Target: Pyroglutamyl-peptidase I, from Cicadellidae (leafhoppers).

Target sequence: MAALSETQPDEELNNLVCEARNTVIVTGFGPFQNHNINASWEAVRLLPSTGIESDLNICLVTEQIPVSYNDVGTKIPKLWNSYKPLLVVHVGVSHLARKITLEQAAQKSGYDRQDIYGQTPACNECCVGSTPLIRSGLDINQLSNTINSTSETVQTCLSDDAGRYLCEYIYYTSLSIDKTRSIFVHVPPLDQPYSAQQLAEGLAAIVRCLVQQLRDPQLDKVAIS

Starting binder, a nanobody numbered sequentially from its first residue: QVQLVESGGGLVQAGGSLRLSCAASGRTQNLIVMGWFRQAPGKEREIVGAINLIFIKTYYADSVRGRVTISRDYAQNTVYLQMNSLKPEDTAVYYCAAYGEGKNKLSTNQEDYAYWGQGTQVTVSS

The two are predicted to dock like this:
Amino acid sequence: MAALSETQPDEELNNLVCEARNTVIVTGFGPFQNHNINASWEAVRLLPSTGIESDLNICLVTEQIPVSYNDVGTKIPKLWNSYKPLLVVHVGVSHLARKITLEQAAQKSGYDRQDIYGQTPACNECCVGSTPLIRSGLDINQLSNTINSTSETVQTCLSDDAGRYLCEYIYYTSLSIDKTRSIFVHVPPLDQPYSAQQLAEGLAAIVRCLVQQLRDPQLDKVAIS
Amino acid sequence: QVQLVESGGGLVQAGGSLRLSCAASGRTQNLIVMGWFRQAPGKEREIVGAINLIFIKTYYADSVRGRVTISRDYAQNTVYLQMNSLKPEDTAVYYCAAYGEGKNKLSTNQEDYAYWGQGTQVTVSS
Repeated sequence: MAALSETQPDEELNNLVCEARNTVIVTGFGPFQNHNINASWEAVRLLPSTGIESDLNICLVTEQIPVSYNDVGTKIPKLWNSYKPLLVVHVGVSHLARKITLEQAAQKSGYDRQDIYGQTPACNECCVGSTPLIRSGLDINQLSNTINSTSETVQTCLSDDAGRYLCEYIYYTSLSIDKTRSIFVHVPPLDQPYSAQQLAEGLAAIVRCLVQQLRDPQLDKVAIS
Repeated sequence: QVQLVESGGGLVQAGGSLRLSCAASGRTQNLIVMGWFRQAPGKEREIVGAINLIFIKTYYADSVRGRVTISRDYAQNTVYLQMNSLKPEDTAVYYCAAYGEGKNKLSTNQEDYAYWGQGTQVTVSS
């Protein structure tokens, strides 16, 4: 019914009236080059089946994004504007990763690799934002520690370099809109070492932790140096 | 520093149901496990069940398996214990407990639990 957007318009209005923000958007990437199946989308596609919508009382929106600068540049701002989300999680595959990799920052410039349509962005940089480097305002270090201490299957690590391609481009786009509600997650290829289901369970755990951070008003009240 | 407050206890007839609540406040973002324990008069405190808050795995003691369910409401930082088909031997003070960091993913050992509520009385009449 409303697979690509919010459900019914009445449901979105009800969500805005009942809670300030309760939508979580999770994106994965579509196929590119030698990857007919993208691990990021396979994991995101399974995310609804993990039960986090009812568990967290959130509206989960999942979206597959083409590996295209133009599609990112048009679709991502529209998602933010339409849903006013509590949290945005972008997921991409990294063939070098062997753990779930939590990206801490994104750069504005350096996008000189062609996307699936042969394009690069104007001046090789993201067209939004003015800051050369934006760091997420989420407590990603705490997130990594929590996952690693409780997980029987997946492990996480931190990264400051998302690779200067569509993964970093989409991340910078969301960070420039709201760095306090944006994170990028790199996943390994399927079965190297995690199955799609294990990755989905890891993503669900990440969403649970971050929603809890965002709904804990005591962290906002503490002036932490 | 985490505070746990139980509610929902009371008197119920055998075969009946009760739902206990445990509301958590304070630095709850570090919590990994929440559990329910009970202590009947003259007996040692024993686990009833526990839930891993991150990966949503549950444990239930054999004495209550099939009759209880643990669920949670992340928006209100609340964990519930739904108890059905209650028996007189379920009469006890029920405690909510929790812990964070570094421990077993889902411990049944009360010594692993750092935070404790004050308890709520459940009395099952025959």

Nothing here was measured: the structures are computed, and every reported effect rests on how a structure prediction model scores the interface.

Problem: In trial 1 the reference, meaning the best design so far, is the starting binder. Gain, loss or no change from Ile56→Leu, in the binder's CDR2?

Solution: No change, by prediction, so the reference stays. Ile56 packs against the target's Arg208, and Leu56 does the same. The likely reason is that the two side chains are alike in size and equally nonpolar. The binder's framework Arg72 loses its salt bridge with the target's Asp55, yet the predicted ranking hardly moves.

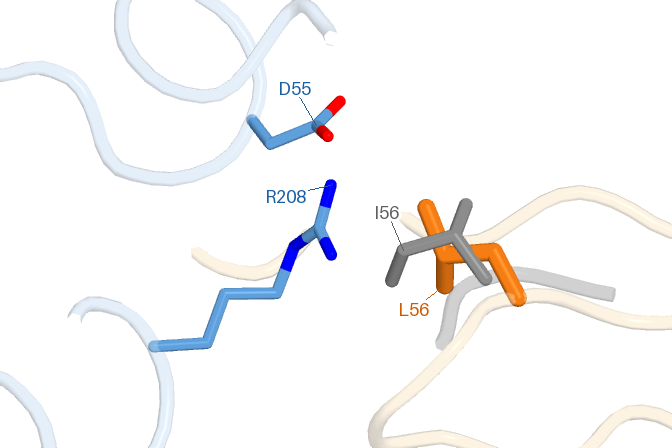
Ile56→Leu near the target's Asp55 and Arg208, with the old side chain gray, the new one orange and the target's residues blue. Only one of the repeated predictions is pictured each time, with dashes for its possible hydrogen bonds; the description keeps to bonds found in a majority of the models.

Problem: Trial 2 moves to CDR1. Does the Arg27→Lys variant still hold onto the target as well as before?

Solution: Yes, just as well, according to the model, and the reference is unchanged. Arg27 only grazes the target's Gln218, and Lys27 has no lasting contact at all. A swap that keeps the positive charge, at a spot touching so little, probably has little to disturb. Elsewhere the binder's Gln29 and Lys105 pick up packing on Gln212 and Ser149, while the Arg72 salt bridge with Asp55 goes.

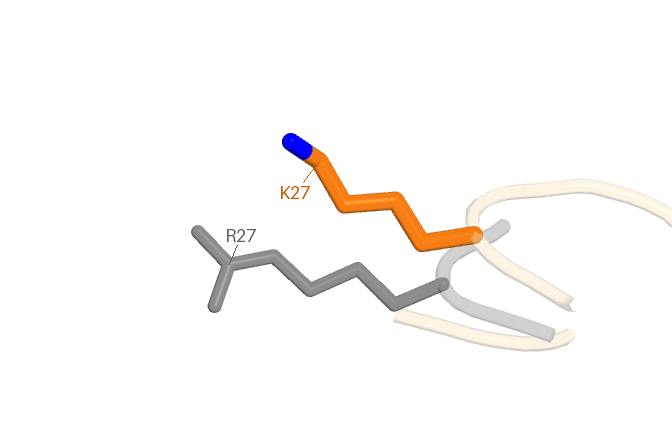
Arg27→Lys, with no target residue close enough to be drawn.

Problem: Trial 3 pairs a CDR1 mutation with one in CDR2. Say whether Gly26→Asp/Phe55→Leu raises binding.

Solution: It doesn't; predicted binding falls, and the reference stays. Phe55 lies against the target's Thr150, Ser151, Val154 and Ala205, while Gly26 merely brushes Asp216 and Gln218. The model places neither new side chain with confidence. Leucine is smaller than phenylalanine and has no aromatic ring, so it may cover that patch less well, but the pair doesn't show which mutation does the harm.

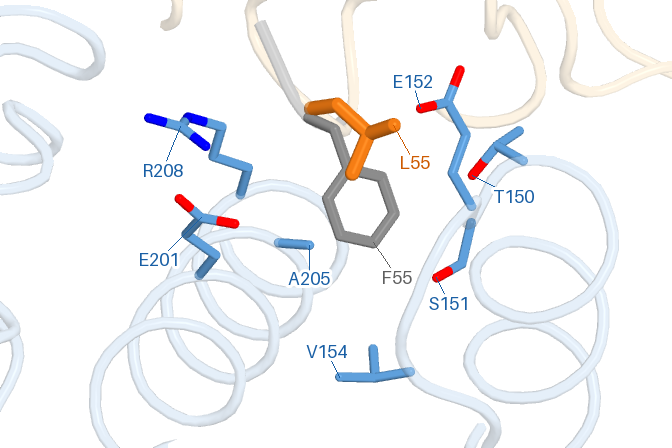
Phe55→Leu laid onto the earlier design's pose, near the target's Thr150, Ser151, Val154 and Ala205.

Problem: Trial 4 returns to the same CDR2 position, alone this time. Is the Phe55→Tyr variant a stronger binder?

Solution: No, it is predicted to be a weaker one, and the reference stays. Tyrosine keeps the ring and adds a hydroxyl, so this single mutation is a clean test. The contacts of Phe55 are with Thr150, Ser151, Val154 and Ala205, and Tyr55 has no reliable placement among them. Perhaps the added polar group finds no good partner there.

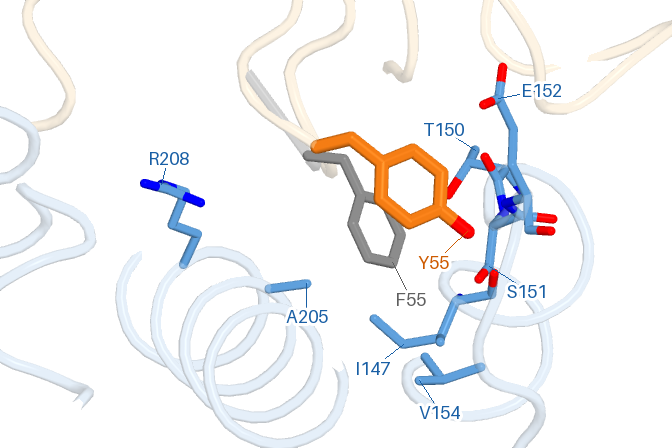
Phe55→Tyr laid onto the earlier design's pose, near the target's Thr150, Ser151, Val154 and Ala205.

Problem: Trial 5 replaces two glycines, one in CDR1 and one in CDR3. If Gly26→Lys/Gly102→Trp were adopted, would it be worth keeping for binding purposes?

Solution: No, predicted binding declines with it, and the reference stands. Gly26 has only light contact with the target's Asp216 and Gln218, and Gly102 has none that lasts. Neither replacement is confidently placed, so the contacts don't explain the loss. Both new side chains are far larger than glycine, and crowding is one possible cause.

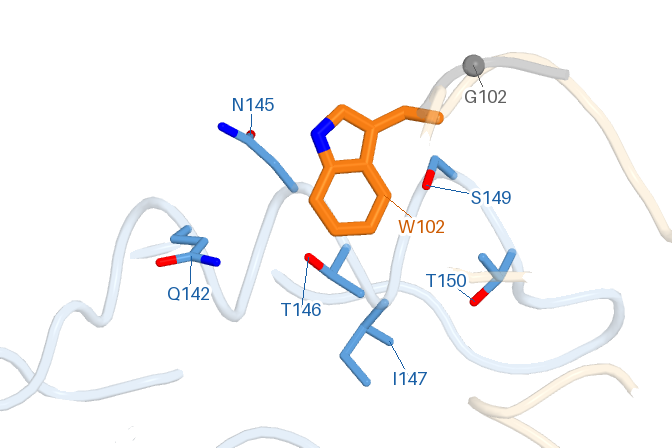
Gly102→Trp laid onto the earlier design's pose, near the target's Gln142, Thr146, Ser149 and Thr150.

Problem: Trial 6 changes CDR2 and CDR3 together. If you tried Ile54→Met/Lys105→Asn in the binder, what outcome for binding would you anticipate?

Solution: A decline, the model says, and the reference is kept. Ile54 packs on the target's Thr146, Ala205 and Cys209, and its backbone hydrogen-bonds to Arg208. Lys105 packs on Thr150, Ser151 and Glu152. The new side chains have no dependable position. Asparagine is shorter than lysine and uncharged, so it may give up contact near Glu152, though methionine could equally be at fault.

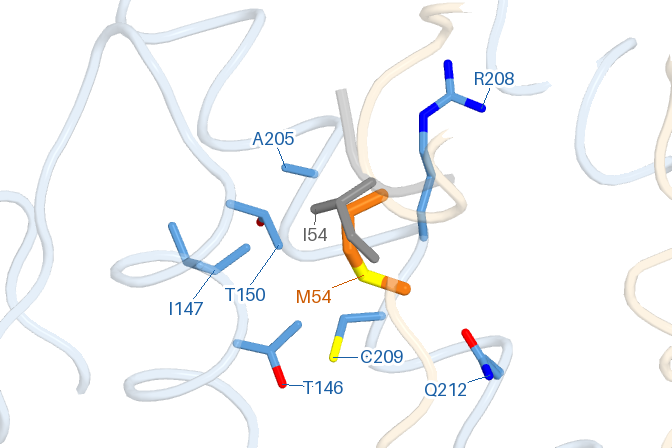
Ile54→Met near the target's Thr146, Ala205, Arg208 and Cys209.

Problem: Trial 7 joins CDR1 and CDR3. Gain, loss or no change from Gln29→Ser/Gly100→Arg?

Solution: A predicted gain, and this variant becomes the reference. Gln29 touches the target only lightly. Ser29 packs on Gln212 and Asp216 and hydrogen-bonds to Asp216, which suits a small polar side chain beside an acidic one. Arg100, like the glycine before it, makes no lasting contact. The serine therefore looks the likelier source, but the two are never separated. The binder's Tyr74 also gains packing on Gln212.

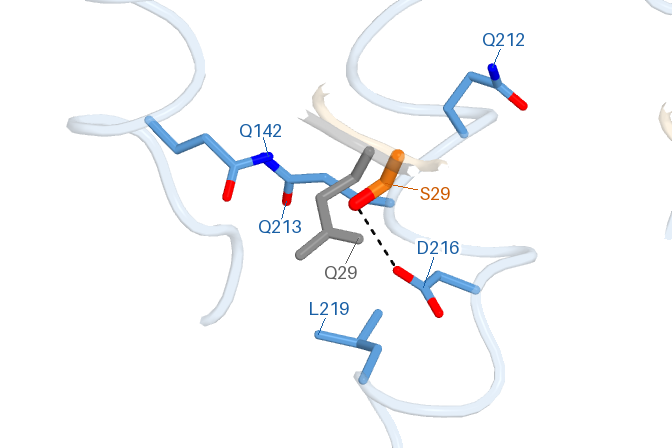
Gln29→Ser near the target's Gln142, Gln212 and Asp216.

Problem: Trial 8 changes two CDR2 residues. Does the Ile54→Leu/Ile56→Lys variant still hold onto the target as well as before?

Solution: Yes, just as well, in the model's estimate, so the reference doesn't change. Leu54 keeps the packing on Ala205 and Cys209 and the backbone hydrogen bond to Arg208, and trades Thr146 for Thr150. Lys56 still packs on Arg208 and adds a salt bridge with Asp55. That attraction may be offset by the nearby positive charge of Arg208.

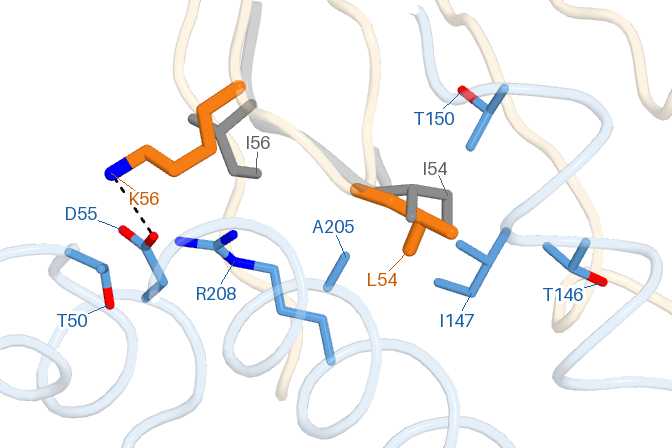
Ile54→Leu/Ile56→Lys near the target's Asp55, Thr150, Ala205 and Arg208.

Problem: Trial 9 takes one residue from CDR1 and one from CDR3. Say whether Ile32→Asp/Gly102→Leu raises binding.

Solution: It doesn't; it lowers predicted binding by a wide margin, and the reference stays. Ile32 packs on the target's Thr150, and Gly102 just grazes Ser149. Neither new side chain is placed with confidence. Putting a charge where a nonpolar side chain was packed is a plausible cause, but Leu102 came along too.

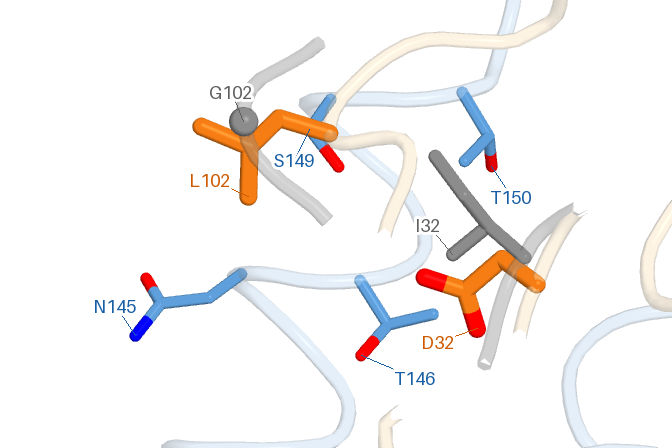
Ile32→Asp/Gly102→Leu laid onto the earlier design's pose, near the target's Thr146, Ser149 and Thr150.

Problem: Trial 10 puts two tyrosines into CDR2. Is the Asn52→Tyr/Ile56→Tyr variant a stronger binder?

Solution: No, it is predicted to be far weaker, and the reference stays. Asn52 has slight contact with Thr150, and Ile56 packs on Arg208. The model can't settle either tyrosine. Two bulky rings may be more than this part of the interface can take, though which one matters more is unknown.

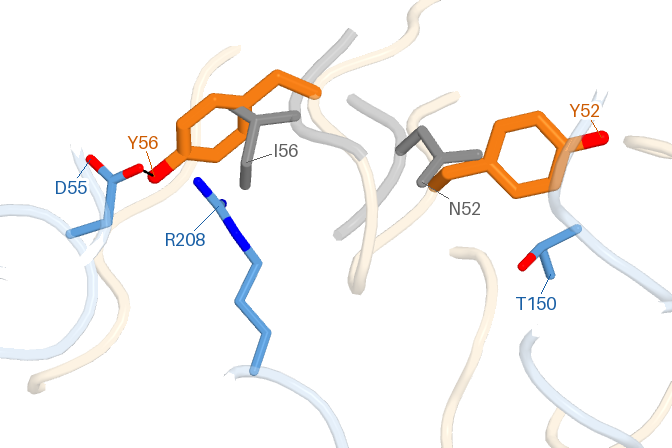
Asn52→Tyr/Ile56→Tyr near the target's Asp55, Thr150 and Arg208.

Problem: Trial 11 spans CDR1 and CDR2. If Ile32→Pro/Leu53→Trp were adopted, would it be worth keeping for binding purposes?

Solution: Yes, predicted binding improves with it, and it becomes the reference. Pro32 keeps the packing on Thr150. Leu53 only skims Arg208, whereas Trp53 packs on Arg208, Cys209 and Gln212, presumably because its large aromatic side chain covers more surface. Arg27 and Thr28 also gain contacts with Asp216 and Gln212, while Lys105 loses its packing on Thr150 and Ser151. The pair shares the credit.

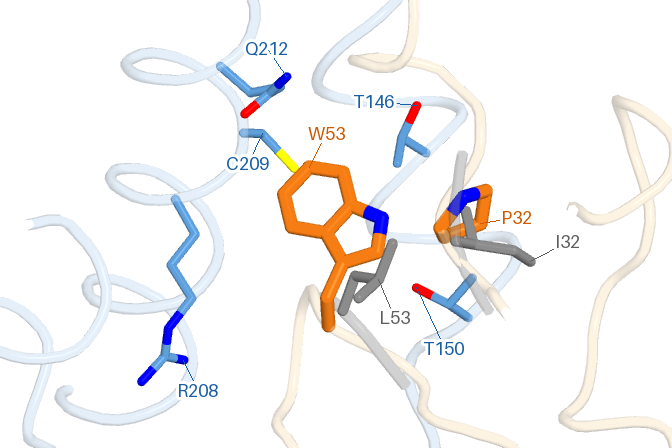
Ile32→Pro/Leu53→Trp near the target's Thr150, Arg208, Cys209 and Gln212.

Problem: Trial 12 is a single mutation in CDR3. If you tried Asn104→Gly in the binder, what outcome for binding would you anticipate?

Solution: An improvement, by prediction, and the variant is the new reference. Asn104 packs on the target's Ser149, and Gly104 hardly meets it. Next door, however, the backbone of Lys105 now hydrogen-bonds to the backbone of Ser149. Losing a side chain may let the loop settle closer. Arg72 also gains a hydrogen bond to Gln212.

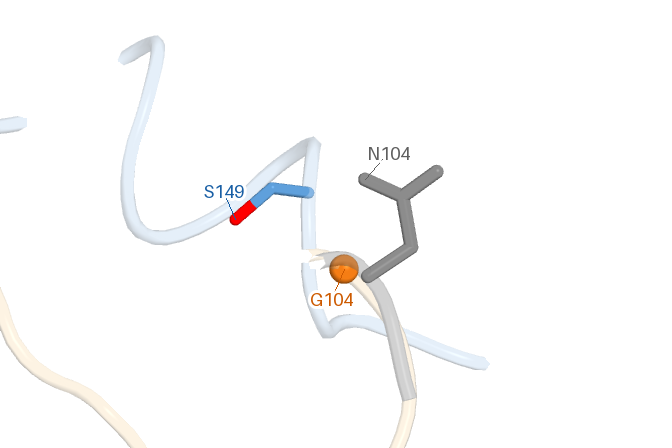
Asn104→Gly near the target's Ser149.

Problem: Trial 13 revisits two positions, in CDR1 and CDR2. Gain, loss or no change from Pro32→Asn/Ile56→Lys?

Solution: A predicted loss, so the reference stays. Pro32 packs on Thr146 and Thr150, and Asn32 meets them only faintly, perhaps because its polar side chain suits that packing less well. Lys56 again forms a salt bridge with Asp55, but the whole pose shifts, and Arg27 and Thr28 lose contacts with Gln142, Asp216 and Gln212. The two mutations can't be told apart.

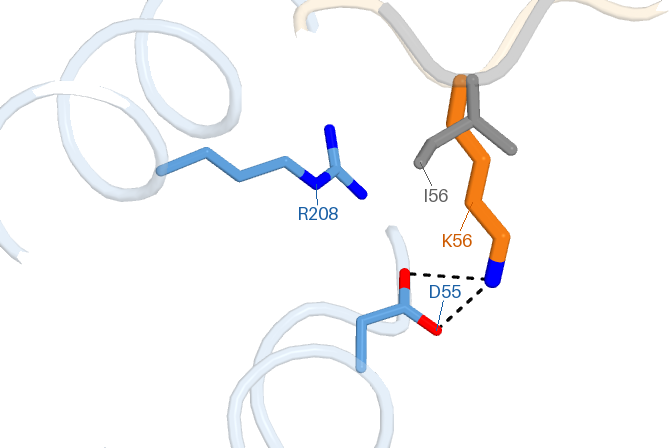
Ile56→Lys near the target's Asp55 and Arg208.

Problem: Trial 14 stays within CDR2. Does the Asn52→Glu/Ile54→Gln variant still hold onto the target as well as before?

Solution: No, it is predicted to hold on far less well, and the reference is kept. Asn52 hydrogen-bonds to Thr150, and Ile54 packs on Ala205 and Cys209. Neither replacement has a trustworthy position. A polar glutamine probably fits poorly where a nonpolar side chain was packed, but the new glutamate may also contribute.

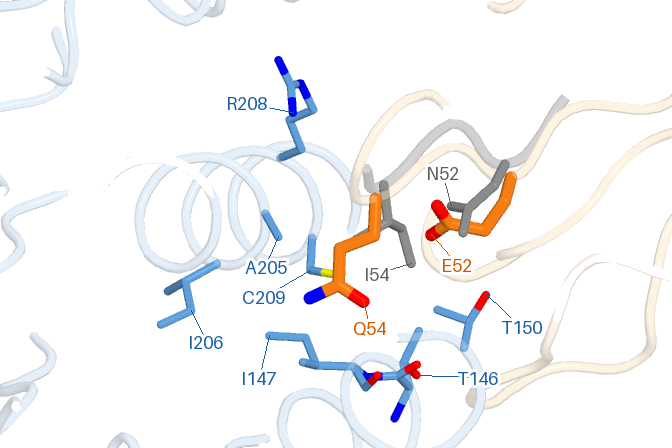
Asn52→Glu/Ile54→Gln laid onto the earlier design's pose, near the target's Thr150, Ala205, Arg208 and Cys209.

The best design is therefore the one from trial 12, carrying Gln29→Ser, Ile32→Pro, Leu53→Trp, Gly100→Arg and Asn104→Gly. It is predicted to be far better than the start, with moderate confidence in its interface.

Final binder sequence: QVQLVESGGGLVQAGGSLRLSCAASGRTSNLPVMGWFRQAPGKEREIVGAINWIFIKTYYADSVRGRVTISRDYAQNTVYLQMNSLKPEDTAVYYCAAYREGKGKLSTNQEDYAYWGQGTQVTVSS

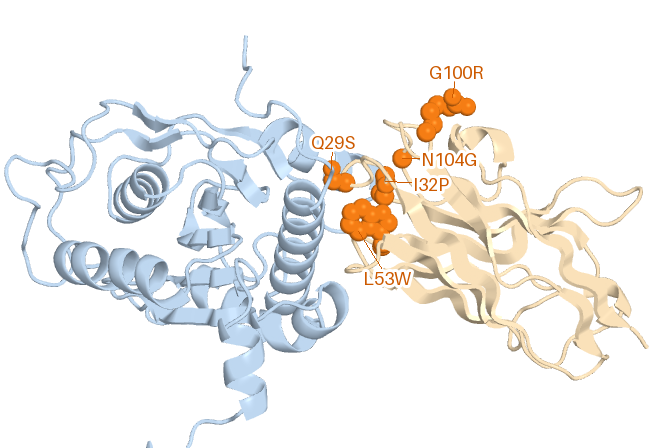
The whole final complex, with the target pale blue, the binder pale orange and the side chains that differ from the start shown as orange spheres.

What does this target want from a binder? The predictions favor a nonpolar CDR2 core set against Thr150, Ala205, Arg208 and Cys209. Phe55 is the firmest lesson, since tyrosine alone weakens it. Position 54 favors isoleucine or leucine; methionine and glutamine appear only in losing pairs. Position 53 seems to reward a broad tryptophan. Position 56 accepts leucine, while lysine gives mixed results and tyrosine appears in a heavy loss. Asn52 is best left alone, as both pairs that replace it fall far behind.

In CDR1, a small polar serine at 29 suits Gln212 and Asp216, and position 32 favors nonpolar isoleucine or proline over aspartate or asparagine, though each was tested in company. In CDR3, glycine at 104 helps by itself, and Lys105 is safer kept. Avoid charged side chains at 26 and bulky ones at 102, with the caution that these too were only tried in pairs.